Scientist: A tryptophan in a loop stands out at this site on a Streptomyces protein of peptidase inhibitor family I36.

The target sequence: MIRRRIACLALLTSAVTATGMATASAAPGDTMNMCGSQLTPAGYVDTQWWNSWSCGSGTFNPNMKQIKQLTGYPVGTEVNACASTWPPAGWTITRSYYSGACRYSAVPSFDPNSWTLRRTS

The starting nanobody: QVQLVESGGGLVQAGGSLRLSCAASGRTSDIDSMGWFRQAPGKEREIVGAINTDTGATYYADSVRGRVTISRDYAQNTVYLQMNSLKPEDTAVYYCAALPRYFTGPFLPRSAYQYWGQGTQVTVSS

A model of the two together, with the target as the first chain:
């Protein structure tokens, strides 16, 4: 029931010709930052984590993340991302690895925390 | 507030198959992803694979790719690990684990997982 409202909204926005061209849609690869406690929006992946006092204090754990839009990339595109967000539909994991950019915890670890994604459809 | 219970472990001959189950109960709306981990004697706990409980998307570690399948039963809040072509090196305690919903992916380090089952032993004889 809630999911149907989102679909209706998307259809309305795609049908409107905007006279103010300020925003039409974000370009693939566009990034923004958000606190880690917020859900990453559909079509985005996490690409970096760090600690920011603006997302809370009293811990050394990463609590801020950078997200990147994957909507609009052509088939065959590869993007490196943190494994903290499942790939969007049409993207396949081609390998997993460790990256310091994707550390979730202040405790040192070399466990895999990242993956390369390839758009396959 | 989430409880995880594994079952289905046991003794199996090399080349055989086993299916493990992980039943989740409690505030299951608080979790987004469930993972299977294993710990062989003298080794650290390592990821086997994970599933997005909403969409069914899966991830498999390279060491088991092609030999395991993770699936889910929405009605019973249960996740399965089907293991085929078992080898003696697959002998381990297998654990089910779950991530809080604010991670919208399987975040592979075991330190990210908040909820853990007690484990079930799998022994593969040669």
């Amino acid at each position: 029931m809630i999911r149907r409202r989102i679909a209706c909204l998307a259809l309305l926005t795609s049908a409107v010709t905007a006279t103010g061209m300020a925003t039409a849609s974000a370009a693939p690869g566009d990034t923004m930052n958000m606190c880690g406690s917020q859900l990453t929006p559909a079509g985005y992946v996490d690409t970096q984590w760090w600690n920011s006092w603006s997302c809370g204090s009293g811990t050394f754990n990463p609590n801020m993340k950078q997200i990147k839009q994957l909507t609009g990339y052509p088939v065959g595109t590869e993007v490196n991302a943190c494994a903290s967000t499942w790939p969007p539909a049409g993207w396949t994991i081609t390998r997993s690895y460790y990256s310091g950019a994707c550390r979730y915890s202040a405790v040192p670890s070399f466990d895999p925390n990242s993956w390369t994604l390839r758009r396959t459809s | 507030q989430v409880q995880l219970v594994e079952s289905g472990g046991g003794l199996v001959q090399a080349g055989g198959s086993l299916r493990l189950s992980c039943a989740a109960s409690g505030r299951t709306s608080d979790i987004d992803s469930m993972g299977w981990f294993r710990q062989a004697p003298g080794k650290e706990r390592e990821i086997v694979g994970a599933i997005n409980t909403d969409t069914g998307a899966t991830y498999y570690a390279d060491s088991v790719r092609g030999r395991v399948t993770i699936s889910r039963d929405y009605a019973q809040n249960t996740v399965y690990l089907q293991m085929n072509s078992l080898k003696p090196e697959d002998t381990a305690v297998y654990y089910c684990a779950a991530l809080p919903r604010y991670f919208t992916g399987p975040f592979l380090p075991r330190s990210a997982y908040q909820y853990w089952g007690q484990g079930t032993q799998v022994t593969v004889s040669s």

Numbering runs sequentially along each chain, without an antibody scheme. How does the nanobody sit?

Colleague: Binder S33 in CDR1 hydrogen-bonds to that tryptophan, target W86, while A50, N52, A57 and Y59 in CDR2 pack around it. CDR3 lies along neighboring loops. Every structure and outcome here is a computational prediction about the interface, not a measurement.

Scientist: The first round's replacements, T104→F, L108→V and P109→D in CDR3, would impair recognition. True?

Colleague: True, predicted recognition is severely impaired. T104 packs on target L39, L108 on A83 and P112, and P109 on N113, but the variant has no reliable pose. An aspartate near target D111 may be repelled.

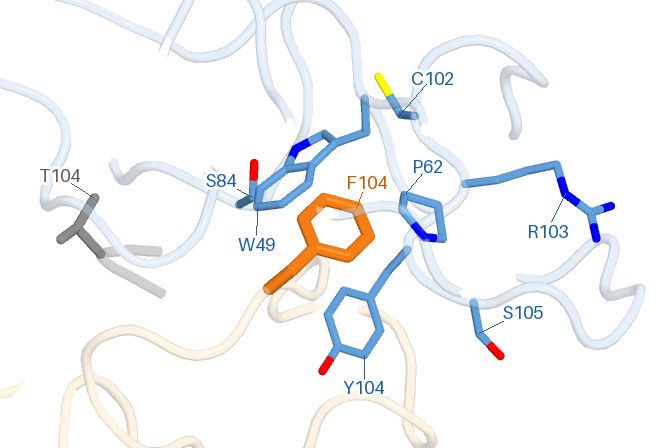
T104→F overlaid on the earlier pose near target S84 and Y104, with the old side chain gray, the new orange and target residues blue. These views use one predicted model apiece and draw its polar contacts as dashes; some don't hold up in repeat predictions, and the text doesn't count them.

Scientist: Identify the impact of T104→N with L108→K.

Colleague: Predicted binding strength decreases. The model cannot place this variant confidently. Lysine puts a charge where leucine meets nonpolar target A83 and P112, a plausible cost.

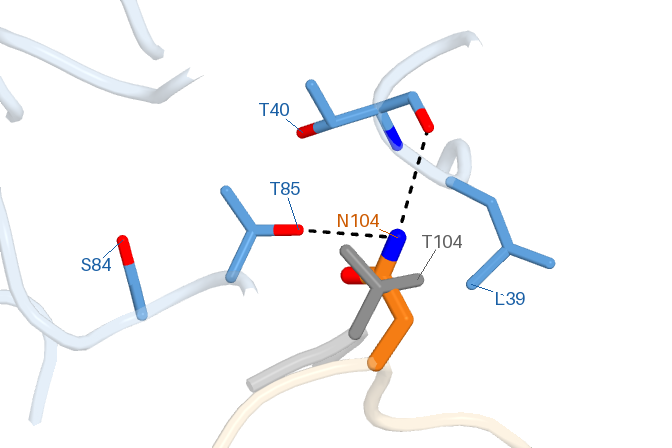
T104→N with target L39, S84 and T85.

Scientist: Does S33→D with F103→V enhance binding?

Colleague: No, it sharply reduces predicted binding, leaving the pose uncertain. Aspartate may substitute poorly for the neutral hydroxyl bonding to target W86. Binder F103 has no steady target contact, though it could support CDR3.

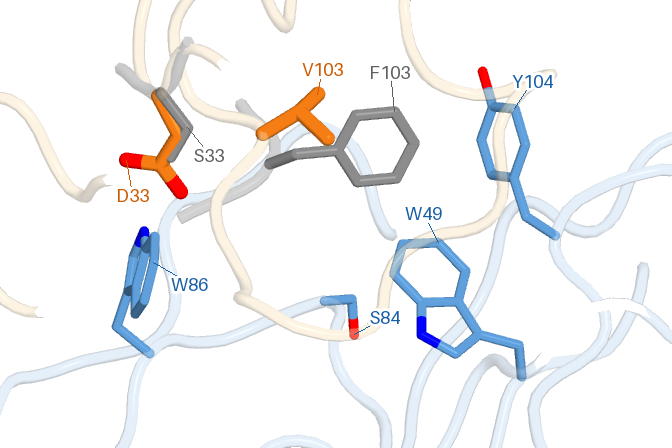
S33→D and F103→V overlaid on the earlier pose near target W86 and Y104.

Scientist: P109→H with A112→I, both in CDR3, would impair recognition. True?

Colleague: Not true; predicted recognition improves, making this the best design so far. Position 109 trades target N113 for D111, while binder 112 makes no steady contact either way. The pose shifts: binder Y102, P106 and F107 gain packing on target L39, Y104 and T85, respectively. That seemingly outweighs losing backbone hydrogen bonds to target S84 and W86, and P106's packing on W86.

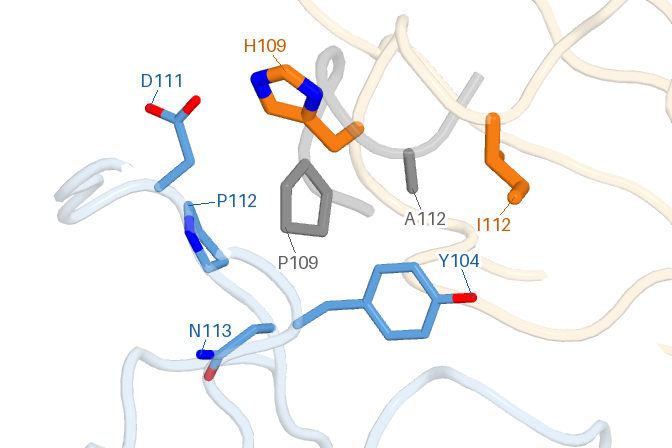
P109→H and A112→I with target D111, P112 and N113.

Scientist: Building on that, what do S33→A, G105→L and F107→Q do?

Colleague: Predicted binding strength falls steeply. Alanine packs on target W86 but cannot supply serine's hydrogen bond, and L105 only grazes S84. F107 covers target A83 through W86, whereas polar glutamine merely brushes A83. Binder Y102 also loses target L39. These losses probably add up.

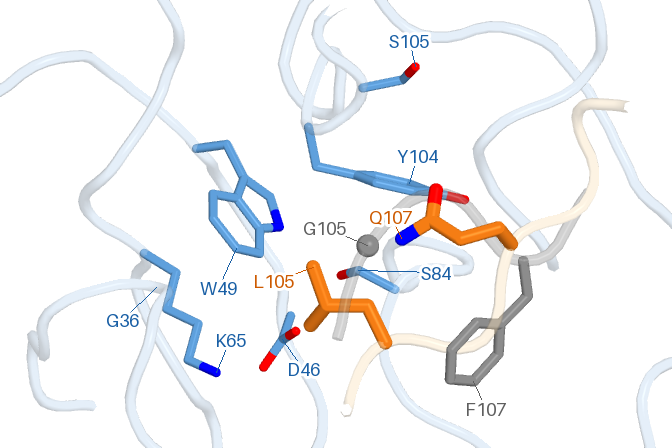
F107→Q and G105→L with target W49, S84 and Y104.

Scientist: Do I51→Y, Y102→W and G105→N enhance binding?

Colleague: No, predicted binding is far weaker. Tryptophan at 102 loses tyrosine's packing on target L39, while binder 51 and 105 remain marginal contacts. Binder R65 gains target I93 and T94, and F107 gains W115, so the contacts hardly explain so large a drop.

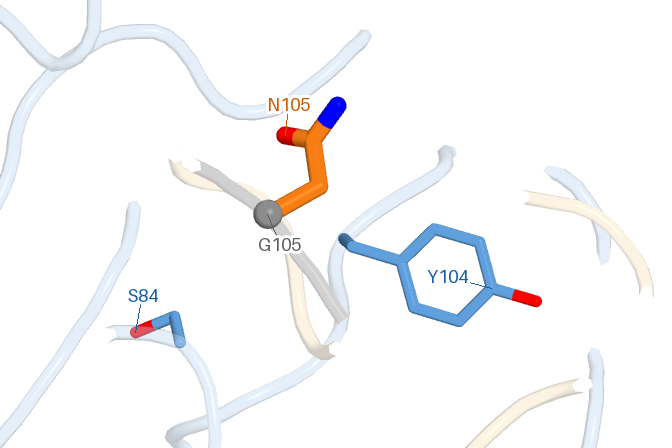
G105→N with target S84 and Y104.

Scientist: N52→I with G105→L would impair recognition. True?

Colleague: True, predicted recognition suffers greatly, and no dependable pose emerges. Branched isoleucine may fit target W86 less well than asparagine's flat amide. Glycine also permits backbone turns that leucine resists, which may matter in CDR3.

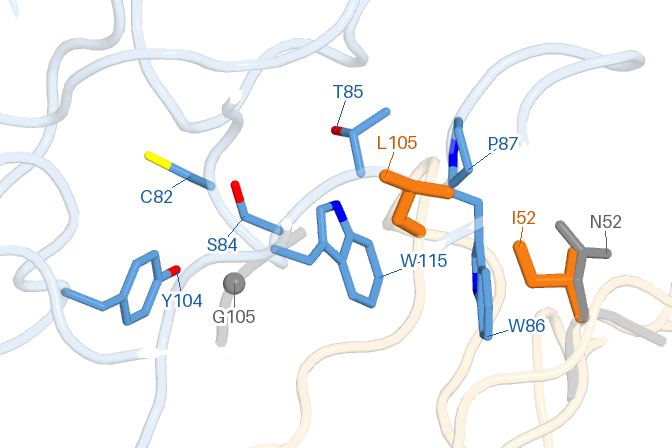
G105→L and N52→I overlaid on the earlier pose near target S84 and W86.

Scientist: Identify the impact of A50→Q, T104→V and P106→I.

Colleague: Predicted binding strength plunges, with the placement unresolved. Glutamine may crowd target W86. Valine lacks a hydroxyl, and T104 now hydrogen-bonds to the backbone of target S84. Isoleucine replaces a proline resting on target Y104.

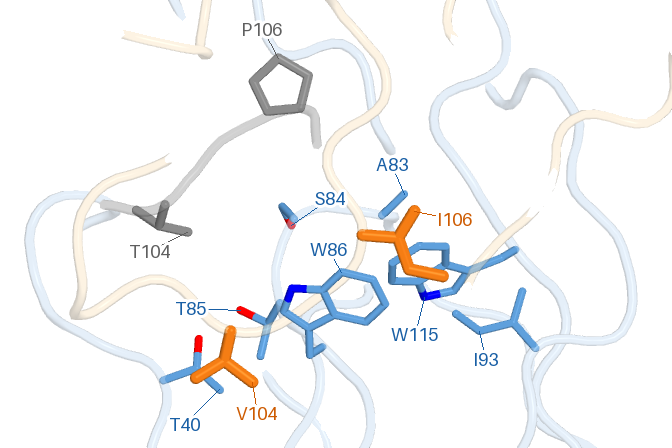
T104→V and P106→I overlaid on the earlier pose near target S84, T85 and W86.

Scientist: Do P106→G, F107→P and H109→F enhance binding?

Colleague: Yes, they enhance predicted binding, and this becomes the best design so far. Position 106 gives up target Y104 for a backbone hydrogen bond with S84. P107 packs on target W86 and W115, replacing phenylalanine's spread over A83 through W86. F109 leaves target D111 for Y104, S105 and N113, while L108 loses P112. Flexible glycine beside rigid proline may help seat the nonpolar rings against the target's aromatics, but no replacement earns credit alone.

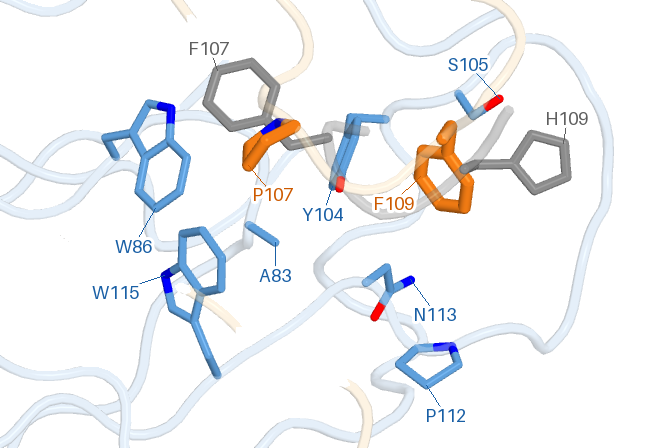
F107→P and H109→F with target W86, Y104 and W115.

Scientist: From there, N52→L, Y102→S and L108→N would impair recognition. True?

Colleague: True, predicted recognition deteriorates badly, with no convincing pose. Y102 now only skims target L39. Likelier costs are disturbing N52's fit against target W86 and putting a polar amide where L108 meets A83 and W115.

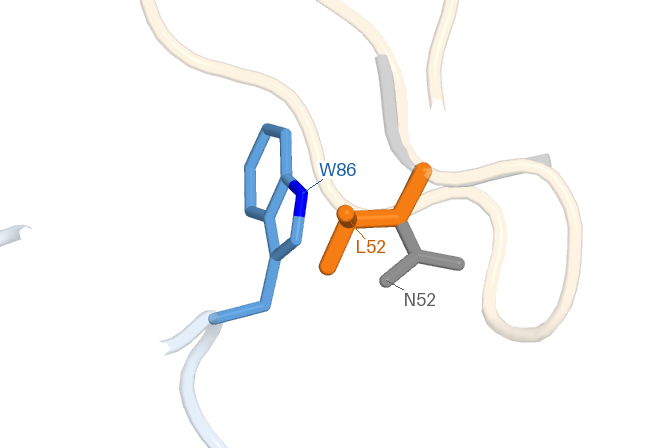
N52→L overlaid on the earlier pose beside target W86.

Scientist: What is the impact of Y59→L with L108→N?

Colleague: Predicted binding strength decreases greatly, and the pose is again uncertain. Y59 packs on target W86, I93, S96 and W115 and hydrogen-bonds to S96. Leucine has neither its ring nor its hydroxyl, so both replacements probably strip packing from target W115.

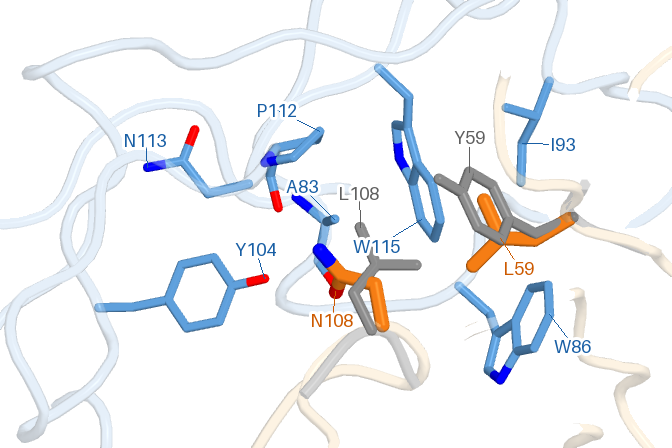
Y59→L and L108→N overlaid on the earlier pose near target W86, I93 and W115.

Scientist: Do N52→F, Y102→L and P107→L enhance binding?

Colleague: No, they heavily reduce predicted binding, and the model settles on no pose. Phenylalanine may fit poorly beside target W86, while leucine at 107 gives up the rigid ring lying against W86 and W115.

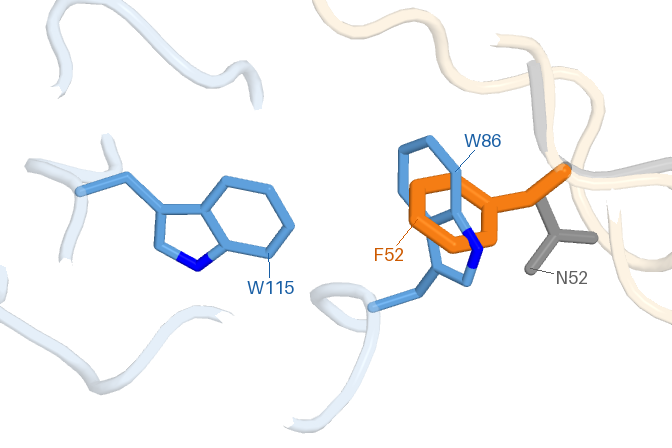
N52→F overlaid on the earlier pose near target W86 and W115.

Scientist: S33→T with A50→S would impair recognition. True?

Colleague: True, predicted recognition is impaired. Threonine keeps the hydrogen bond to target W86 and adds packing, and serine packs there as alanine does. The contacts leave the decline unexplained.

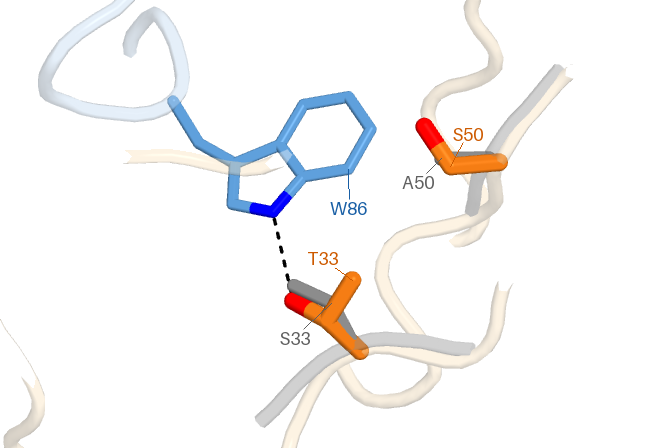
S33→T and A50→S with target W86.

Scientist: Identify the impact of L108→S with F109→Y.

Colleague: Predicted binding strength drops sharply, without a trustworthy pose. Serine is probably too small and polar to replace leucine against target A83 and W115. Tyrosine adds a hydroxyl that may not suit the space by target Y104, S105 and N113.

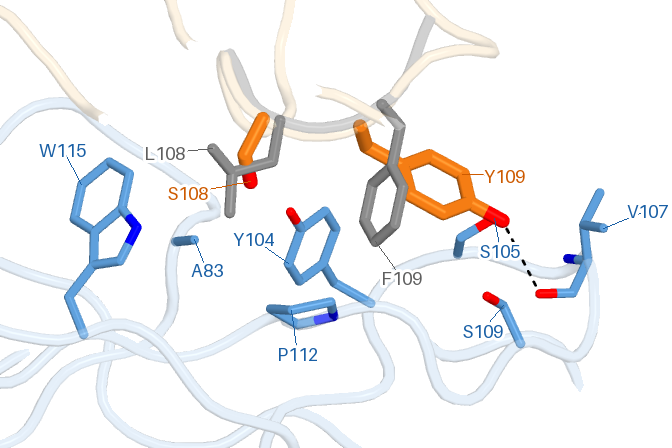
F109→Y and L108→S with target A83, Y104 and W115.

Scientist: Do A50→I, T104→Y and G105→L enhance binding?

Colleague: No, they reduce predicted binding. I50 still packs on target W86, and L105 remains peripheral. Tyrosine moves threonine's hydrogen bond from the backbone of target G36 to that of S37, and packs on S37 through L39. Binder D32 gains a hydrogen bond to target W86, but F109 loses target Y104, perhaps the more valuable contact.

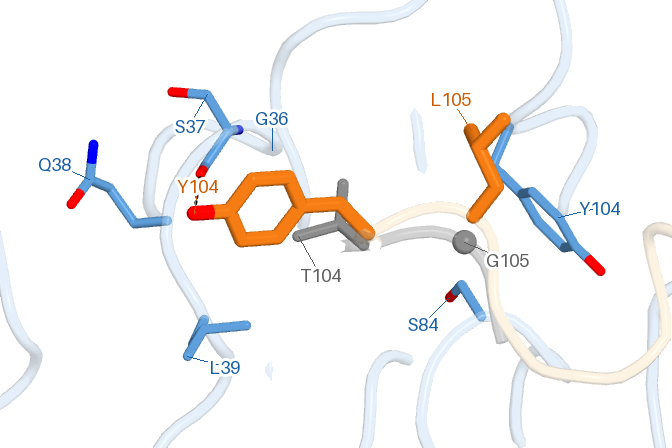
T104→Y and G105→L with target S37, Q38 and L39.

Scientist: S33→M, T58→I and F109→Y would impair recognition. True?

Colleague: True, predicted recognition is much poorer. Methionine packs on target W86 without serine's hydrogen bond, Y109 loses target N113, and position 58 stays marginal. New contacts from binder D62 and R65 to target I93, R95 and S96 apparently cannot compensate.

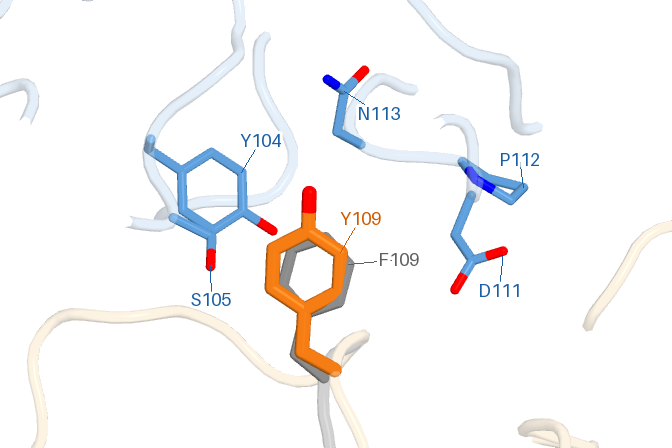
F109→Y with target Y104, S105 and N113.

Scientist: What do A57→I, G105→T and L108→N do?

Colleague: Predicted binding strength falls a long way. I57 adds target P87 to its W86 contact, and T105 makes only glancing contacts. N108 hydrogen-bonds to target Y104 and the P112 backbone but abandons A83 and W115. Polar bonds, which compete with water, may be a poor exchange for that packing.

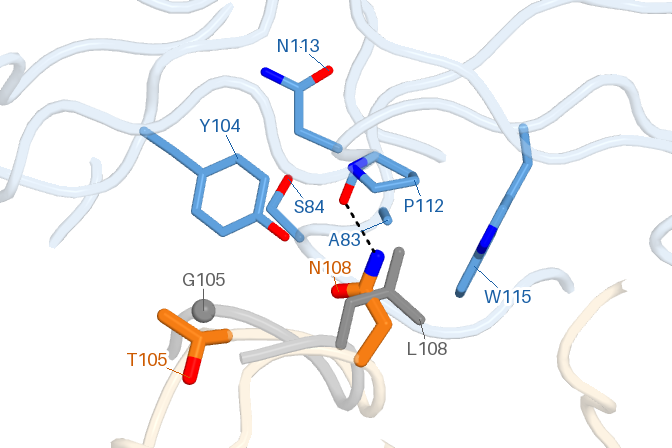
L108→N and G105→T with target A83, Y104 and W115.

Scientist: Do D32→S, G106→P and I112→A enhance binding?

Colleague: No, they greatly reduce predicted binding. Proline, which has no backbone NH, regains target Y104 but loses the backbone hydrogen bond with S84. Position 32 loses its faint touch on target W86, and binder 112 still has no steady contact. Glycine may particularly suit the loop with P107 beside it, though these replacements cannot be separated.

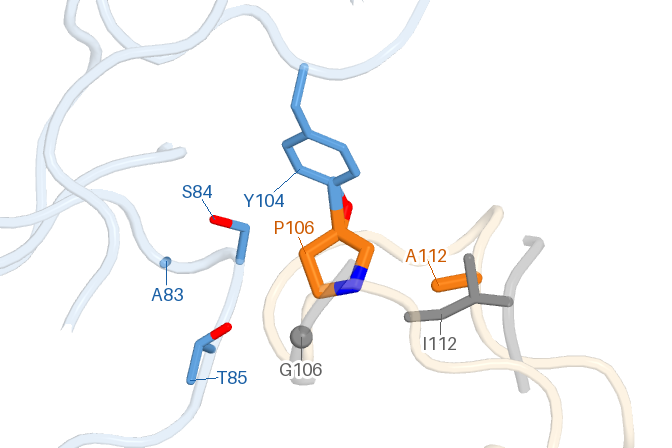
G106→P and I112→A with target S84 and Y104.

Scientist: Which design comes out best overall?

Colleague: The one from round nine, carrying P106→G, F107→P, P109→F and A112→I. Its predicted binding is far better than the start's, with moderate confidence in the interface.

Its sequence: QVQLVESGGGLVQAGGSLRLSCAASGRTSDIDSMGWFRQAPGKEREIVGAINTDTGATYYADSVRGRVTISRDYAQNTVYLQMNSLKPEDTAVYYCAALPRYFTGGPLFRSIYQYWGQGTQVTVSS

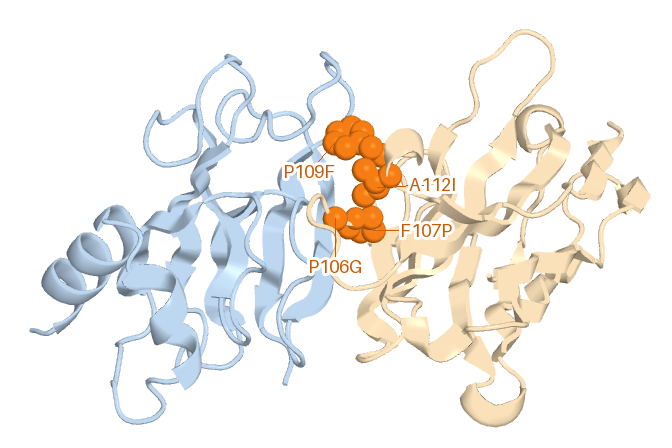
The final complex, with the target pale blue, the binder pale orange and side chains differing from the start as orange spheres.

Scientist: So what does this target want from a binder?

Colleague: The predictions favor surrounding target W86 with compact side chains: serine at binder 33 for its hydrogen bond, alanine at 50 and 57, and asparagine at 52. Tyrosine at 59 bridges target W86, I93, S96 and W115.

In CDR3, they favor threonine at 104 against target G36 and L39, glycine at 105, and glycine at 106 bonding to the S84 backbone. Nonpolar residues follow: proline at 107 on target W86 and W115, leucine at 108 on A83 and W115, and phenylalanine at 109 on Y104, S105 and N113.

Because replacements come in groups, individual preferences remain inferences. Still, the predictions argue against enlarging the small residues around target W86, losing the ring at binder 59, adding a side chain at 105, making 108 polar or adding a hydroxyl to the ring at 109.